# Design review of a nanobody against TrmO

This site on TrmO, a tRNA methyltransferase from TACK-group archaea, poses a problem of mixed chemistry. Isoleucines and a tyrosine on its strands lie among arginines, lysines and acidic residues, so a binder has to cover nonpolar surface while accommodating charges of both signs.

The target sequence, which may be one domain of the enzyme: MSGVYEIRIKPIGVVRRKEVATYSLDILRMKEAYIEIFKDYRDAMYRIEDNKLLWILWYSHLAEHPKNFIIYPRGDKRRGKKGIFSTRSPSRPNNIMLSLVKLIKRIDNILIVKGIDAYDGSPVIDIKPYSNDLDNPEKVMNL

The starting nanobody, 113 residues long: DVQLVESGGGLVQPGGSLRLSCAASESISNFLIMAWYRQGPGEQRELVAVITDYGITGYADSVKGRFTISRDNAKNMVYLLMSNLRPEDTAVYYCNRYRGTPWGQGTQVTVSS

This is the structural model for those sequences.
């Protein structure tokens, strides 16, 4: 055993959209989707609509478990190999994905968003606001 | 284009109830979110209630607890059950897919003492 204990994470919501899994990820990012936040987490949504941009952490539940940690990105041998942590592949050790989305509208426990490339039914595990102080690339590069 | 026909409006006293109906020319299951909107005299159209393709509902604060949106995919209908109506609910009510066009004629609801 690796000597690392397991961490339990449960979904707080789910991504819903009409586009089927055969659509390209670029198309999915350009289309609106909604995130249903489960009723138990309603209080956590207080003033979420004050944010124009949100980080969505979601689980790539349809991705295959990776057989190797050194891969060709997008399966393209022309790009050379990379370690999986230098890629954004949904097939990765814990299937945790990260999307920066535009918040279009909040209606009760429904968040209408643009910019997520998750398939319909993808579990949402966390939401964070974009923070210019923390996430601005220029500030990070000047640390 | 989706054609939308709203019905069921009328004149009611405060505290009364009405059930609005919306018939769509296309299957409403094709749309992610269906909605009811309303527009009072001299006001902008405002969102009142939504229902998603999975039946998840959401409401404006002004109507929460009093209005219930529902859908019947087999009949291709969306409904708005309005209870405990107030004079402030007086408006023309429209259904549509969320941020959809074109609009139907709407149905007038008048709450008057």

Numbering runs sequentially along each chain and follows no antibody scheme. All structures and outcomes are computed, not measured, with each effect coming from a comparison of predicted interfaces.

At the start, the binder's CDR1 lies against target Arg17, Lys18, Ala33, Tyr34 and Ile112. CDR2 spans the surface from target Arg16 across Tyr34 to Ile107, and CDR3 meets target Glu32, Lys105 and Ile112. Each design is built on and compared with the working design, the best so far, which is initially the starting nanobody.

Design 1. The Thr52→Arg + Tyr54→Phe variant's predicted grip on the target is far looser than before. In the starting CDR2, Thr52 hydrogen-bonds to target Tyr34 and touches Ile110, while binder Tyr54 rests against target Arg16 and hydrogen-bonds to Asp120. Arginine may be too long for the threonine's place, and phenylalanine lacks the hydroxyl. The variant cannot be placed reliably, and neither substitution can be blamed alone.

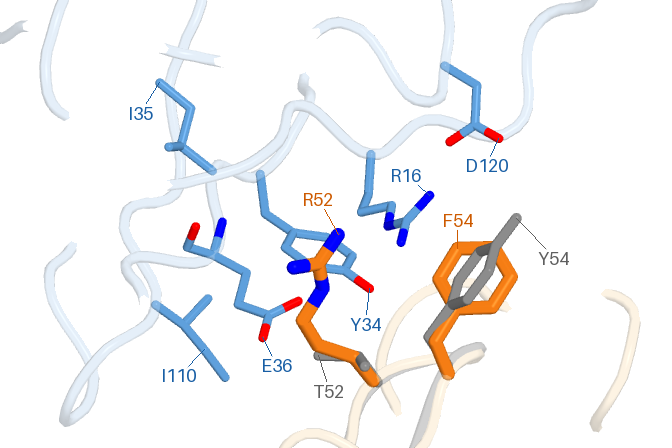
Thr52→Arg + Tyr54→Phe laid onto the earlier pose, with old side chains gray, new ones orange, and target residues including Arg16, Tyr34 and Asp120 blue. Only one of the repeated predictions is pictured each time, with dashes for its possible hydrogen bonds; the text counts only contacts that most of the models share.

Design 2. With the working design as the baseline, Ser29→Gln leaves predicted affinity about level. This CDR1 position hydrogen-bonds to target Lys18 through the backbone both before and after, which probably explains why a longer neutral side chain matters little. Ser29 stays.

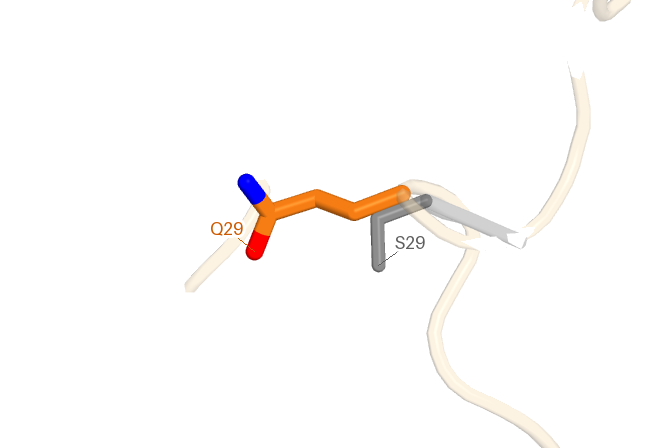
Ser29→Gln, with no target residue near enough to draw.

Design 3. Upon Asp53→Ala, the complex is predicted to form far less readily. Asp53 in CDR2 makes a salt bridge with target Lys18 and a hydrogen bond with target Tyr34. A methyl group can supply neither, and no dependable binding mode emerges. The starting interface appears to rely on these contacts, with alanine offering nothing in their place.

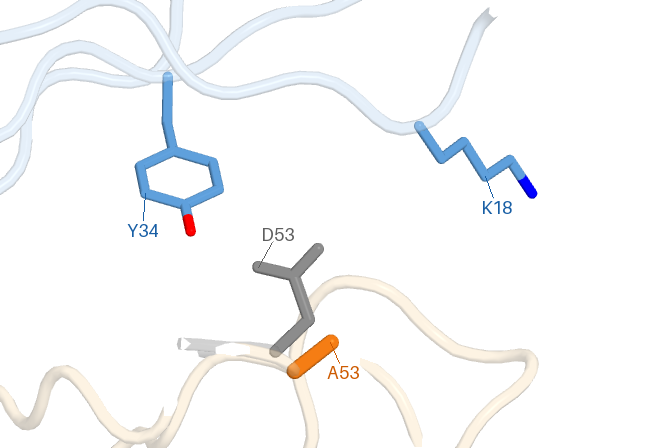
Asp53→Ala beside target Lys18 and Tyr34.

Design 4. Against the target, Tyr54→Phe alone is predicted to perform far worse than the working design. The ring that lies against target Arg16 remains, but the hydroxyl that can bond to target Asp120 is gone, and the binder's placement becomes uncertain. In the starting sequence, that polar link may help hold CDR2 in position.

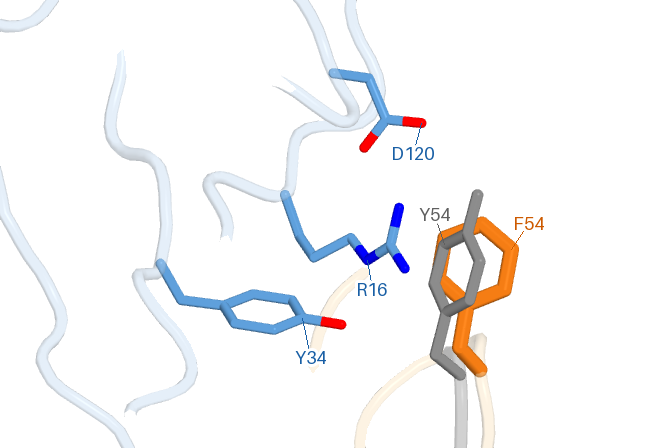
Tyr54→Phe with target Arg16, Tyr34 and Asp120.

Design 5. The Asp53→Leu + Tyr54→Arg + Arg99→Asp variant is expected to bind far less strongly. It removes the charge paired with target Lys18, brings a positive group near target Arg16, and turns the CDR3 partner of target Glu32 into another acid. Repulsion is plausible, but there is no trustworthy structure to confirm it, and the three effects cannot be separated.

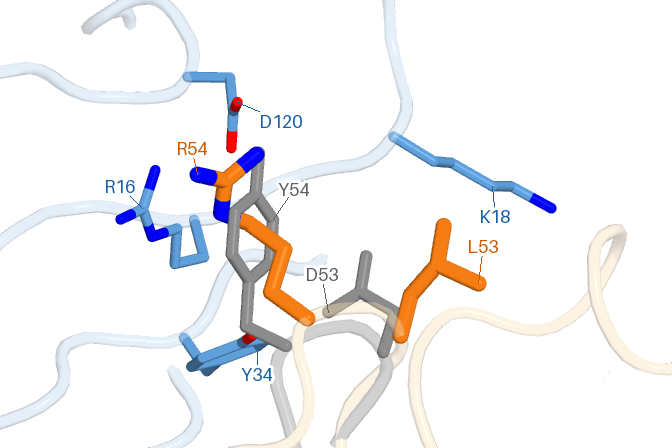
Asp53→Leu + Tyr54→Arg among target Arg16, Lys18, Tyr34 and Asp120.

Design 6. Engineered into the working design, Val50→Asn + Tyr59→Pro greatly loosens predicted binding. In CDR2, Val50 makes a nonpolar contact with target Ile107, and binder Tyr59 only grazes target Ile107 and Asp108. An amide is a poor partner for isoleucine, while proline restricts the backbone and removes its hydrogen-bond donor. Either could explain why the variant finds no clear seat.

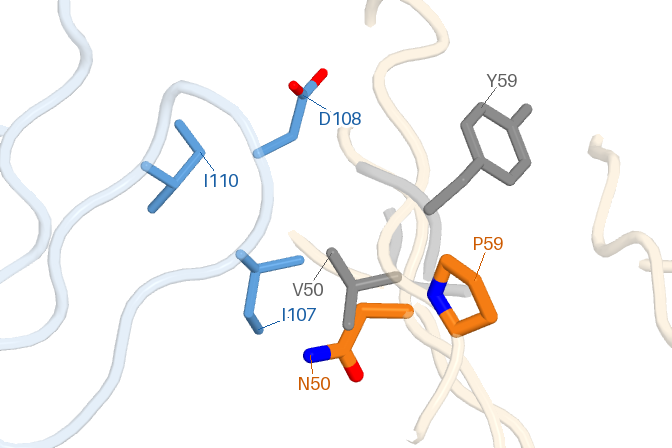
Val50→Asn + Tyr59→Pro near target Ile107, Asp108 and Ile110.

Design 7. The Tyr54→Phe + Tyr98→Phe + Arg99→Gly variant's modelled grip is tighter than before. In CDR3, Phe98 keeps the contacts with target Lys105 and Ile112 and adds Ile104, while binder Gly99 gives up the salt bridge to target Glu32. Framework Leu47 gains contact with target Lys105. Binder Phe54 still lies on target Arg16 but has no bond to Asp120. Since Tyr54→Phe alone is harmful, the gain probably comes from the CDR3 pair, perhaps because a less polar ring on a more flexible loop settles better against the isoleucines. All three substitutions enter the working design.

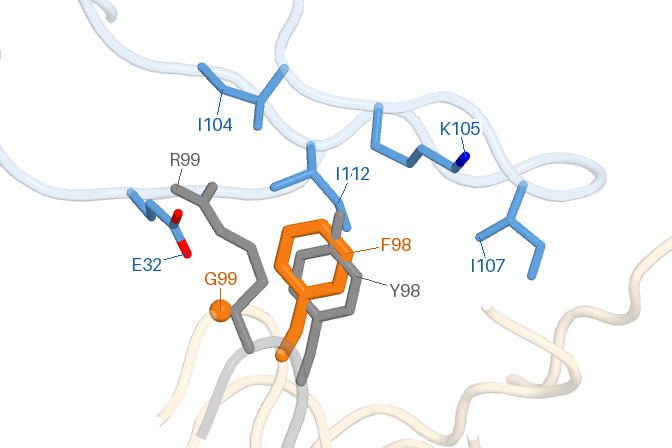
Tyr98→Phe + Arg99→Gly with target Glu32, Ile104, Lys105 and Ile112.

Design 8. Relative to the new working design, Thr52→Phe + Asp53→Glu + Tyr59→Met sharply lowers predicted affinity. Phenylalanine cannot replace the threonine's hydrogen bond to target Tyr34, and glutamate lengthens the acid that bridges target Lys18 and Tyr34. Binder Tyr59 now has a backbone hydrogen bond to target Asp108, which methionine could in principle keep. Crowding in CDR2 is possible, but the variant's geometry is unresolved.

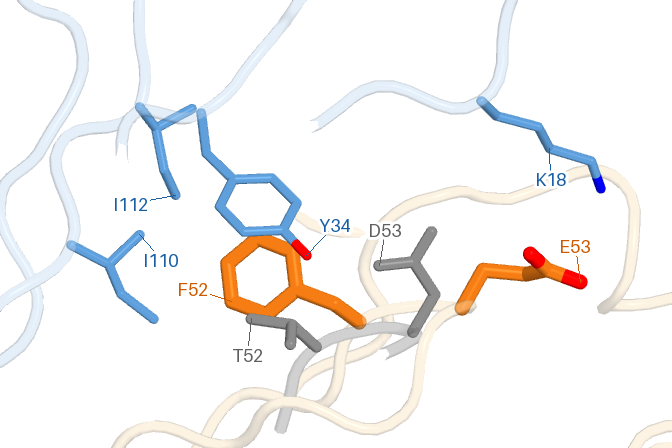
Thr52→Phe + Asp53→Glu beside target Lys18, Tyr34, Ile110 and Ile112.

Design 9. With Ser29→Glu + Thr52→Arg + Phe54→Tyr, the complex is expected to form far less readily. These binder positions meet target Lys18, Tyr34 and Arg16, respectively, and no reliable arrangement remains after the change. A large residue again replaces Thr52, suggesting limited room beside target Tyr34, although the other substitutions may contribute.

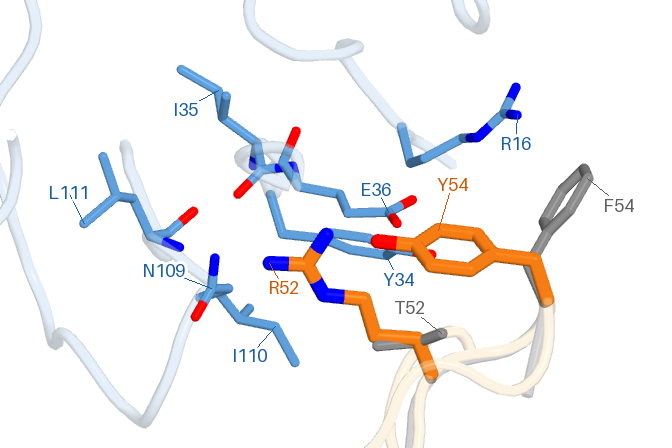
Thr52→Arg + Phe54→Tyr laid onto the earlier pose, near target Arg16, Tyr34, Glu36 and Ile110.

Design 10. The Asp53→Gly + Phe54→Tyr + Tyr59→Arg variant performs far worse than the working design in the prediction. Glycine removes the side chain that engages target Lys18 and Tyr34, and may slacken CDR2. Neither the restored hydroxyl nor a positive charge near target Asp108 rescues the combination, whose new contacts are too uncertain to interpret.

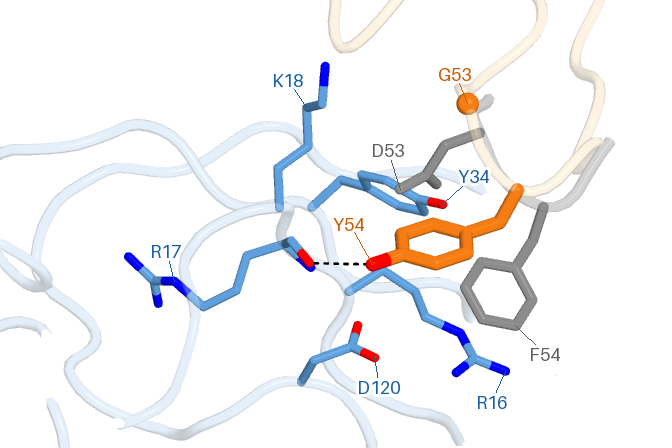
Asp53→Gly + Phe54→Tyr with target Arg16, Arg17, Lys18, Tyr34 and Asp120.

Design 11. The Ile56→Ser variant is predicted to bind more strongly. Ile56 in CDR2 lies against target Glu36 and Ile110, and serine trades that packing for a hydrogen bond to Glu36. A small hydroxyl group probably suits the carboxylate better than a hydrocarbon that shields it from water without offering a partner. Ser56 is carried forward.

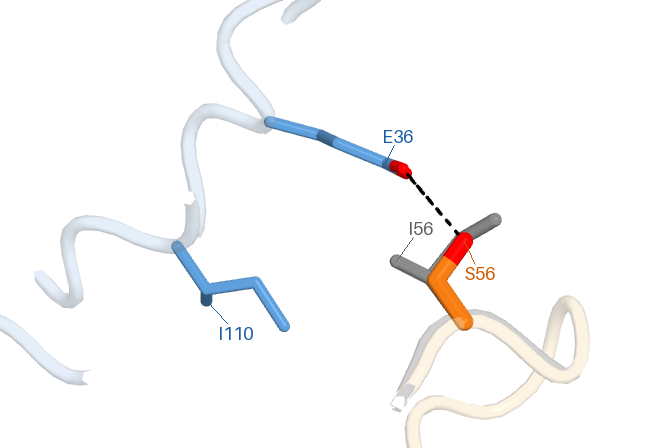
Ile56→Ser beside target Glu36 and Ile110.

Design 12. Built into the working design, Thr52→Tyr + Gly58→Tyr + Phe98→Leu greatly weakens modelled binding. Two large rings enter CDR2, one beside target Tyr34 and one where glycine just brushes target Ile107, Asp108 and Ile110. CDR3 also loses the ring covering target Ile104, Lys105 and Ile112. Both crowding and lost packing are plausible, but no credible structure distinguishes them.

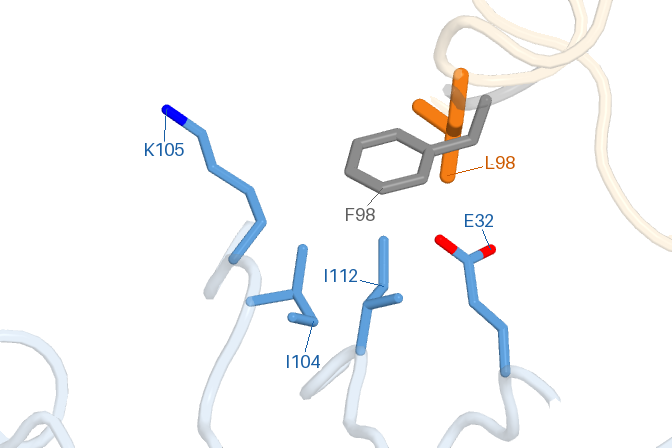
Phe98→Leu laid onto the earlier pose, with target Glu32, Ile104, Lys105 and Ile112.

Design 13. The Thr101→Glu variant's computed grip is about as tight as before. Neither residue at this CDR3 position makes a lasting contact with the target, so the added charge apparently has little to act on. The working design keeps Thr101.

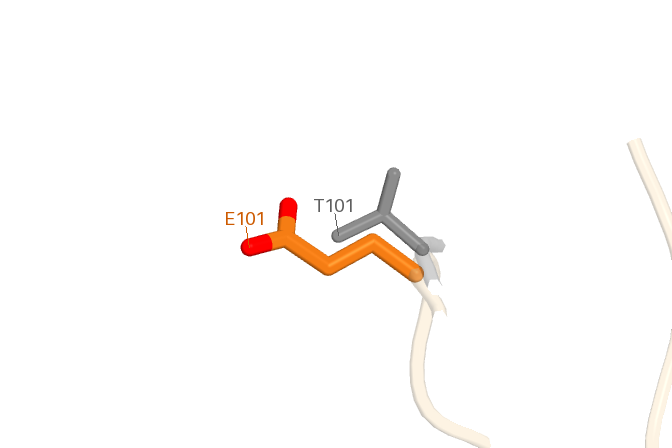
Thr101→Glu, with no target residue within drawing range.

Design 14. Taking the working design as the baseline, Ser29→Asp lowers predicted affinity. The backbone hydrogen bond to target Lys18 disappears, as does the bond between binder Thr52 and target Tyr34. Although an acid might seem a natural partner for lysine, no salt bridge forms. Given that glutamine is tolerated, the short charged side chain may shift CDR1 and disturb neighbouring CDR2.

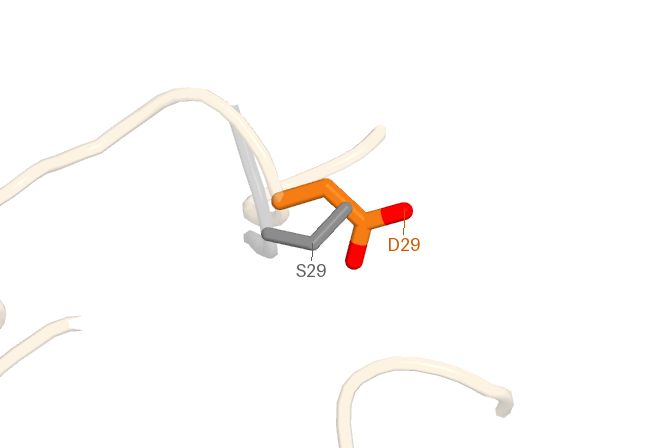
Ser29→Asp, with no target residue close enough to show.

Design 15. Upon Leu32→Tyr, the modelled complex forms far less readily. Leu32 in CDR1 nestles among target Arg17, Lys18, Ala33 and Tyr34. Tyrosine gains a hydrogen bond to target Glu32 but loses Arg17 and Ala33, and binder Phe98 parts from target Ile104. The larger ring seems to spoil a close fit that is worth more than the new bond.

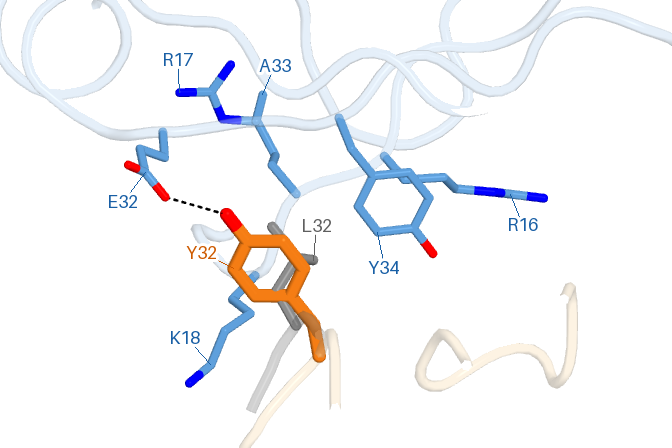
Leu32→Tyr among target Arg17, Lys18, Glu32, Ala33 and Tyr34.

Design 16. Against the target, Asp53→Leu + Phe54→Tyr is predicted to perform better than the working design. Leu53 gives up the salt bridge to target Lys18 and the hydrogen bond to Tyr34, keeping only a glancing contact with the lysine. Binder Tyr54, however, now lies against target Arg17 and Tyr34 as well as Arg16, and hydrogen-bonds to the Arg17 backbone. In CDR1, Asn30 takes over from Ser29 in backbone bonding to target Lys18, which binder Leu32 no longer touches. The tyrosine's new seating may outweigh the lost salt bridge, but neither substitution is isolated here, and each also appears in an earlier unfavorable combination. Both are carried forward.

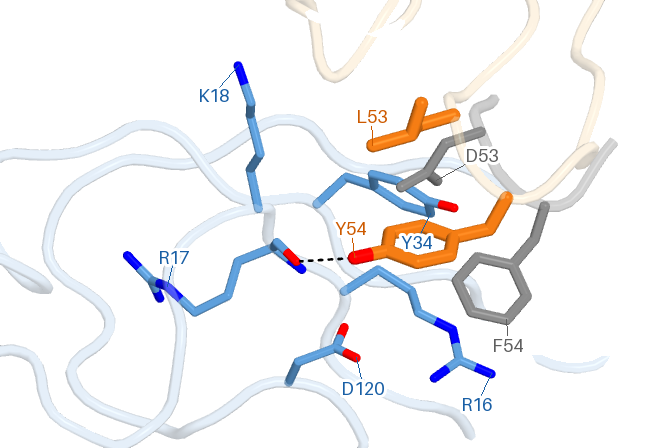
Asp53→Leu + Phe54→Tyr with target Arg16, Arg17, Lys18, Tyr34 and Asp120.

Design 17. The Ile33→Val variant is expected to bind less strongly. Ile33 in CDR1 spans target Tyr34 and Ile112, whereas valine, one carbon smaller, reaches only Ile112. The position appears to need isoleucine's length as well as its nonpolar character, and Ile33 stays.

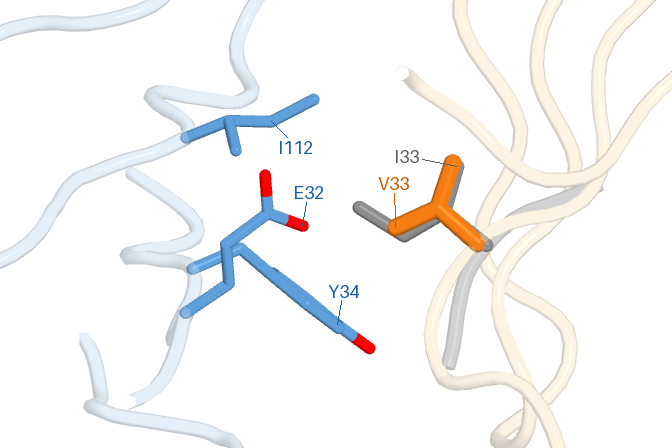
Ile33→Val near target Glu32, Tyr34 and Ile112.

The best overall is design 16: DVQLVESGGGLVQPGGSLRLSCAASESISNFLIMAWYRQGPGEQRELVAVITLYGSTGYADSVKGRFTISRDNAKNMVYLLMSNLRPEDTAVYYCNRFGGTPWGQGTQVTVSS

It differs from the start by Asp53→Leu + Ile56→Ser + Tyr98→Phe + Arg99→Gly, with position 54 back at tyrosine. It is predicted to bind far better than the starting nanobody, though confidence in its modelled interface is only moderate.

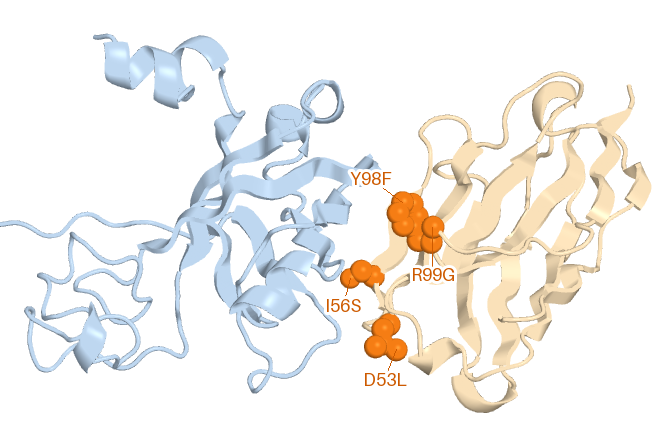
The whole final complex, with the target pale blue, the binder pale orange, and side chains that differ from the start as orange spheres.

For this target, the predictions favor closely fitted nonpolar side chains across the strands. Binder Leu32 and Ile33 flank target Tyr34, binder Leu47 and Val50 cover target Ile107, and binder Phe98, introduced together with Gly99, reaches target Ile104, Lys105 and Ile112. Beside this packing they favor hydroxyl-bearing residues: Thr52 for target Tyr34, Ser56 for target Glu36, and Tyr54, accompanied by Leu53, for the backbone of target Arg17. Framework Asp61 and Lys64 form salt bridges with target Arg42 and Asp108, respectively, although Lys64 also sits near the like charge of Arg42 and neither position is tested.

The predictions disfavor tyrosine at binder position 32, valine at 33 and aspartate at 29. Bulky residues at 52, and asparagine at 50 with proline at 59, also look risky, though that evidence comes only from combinations. Positions 53 and 54 depend on context: stripping either polar group alone from the starting nanobody is very costly, yet each loss is accepted alongside other changes. The predictions favor giving up a polar contact there only when packing or hydrogen bonding is gained elsewhere.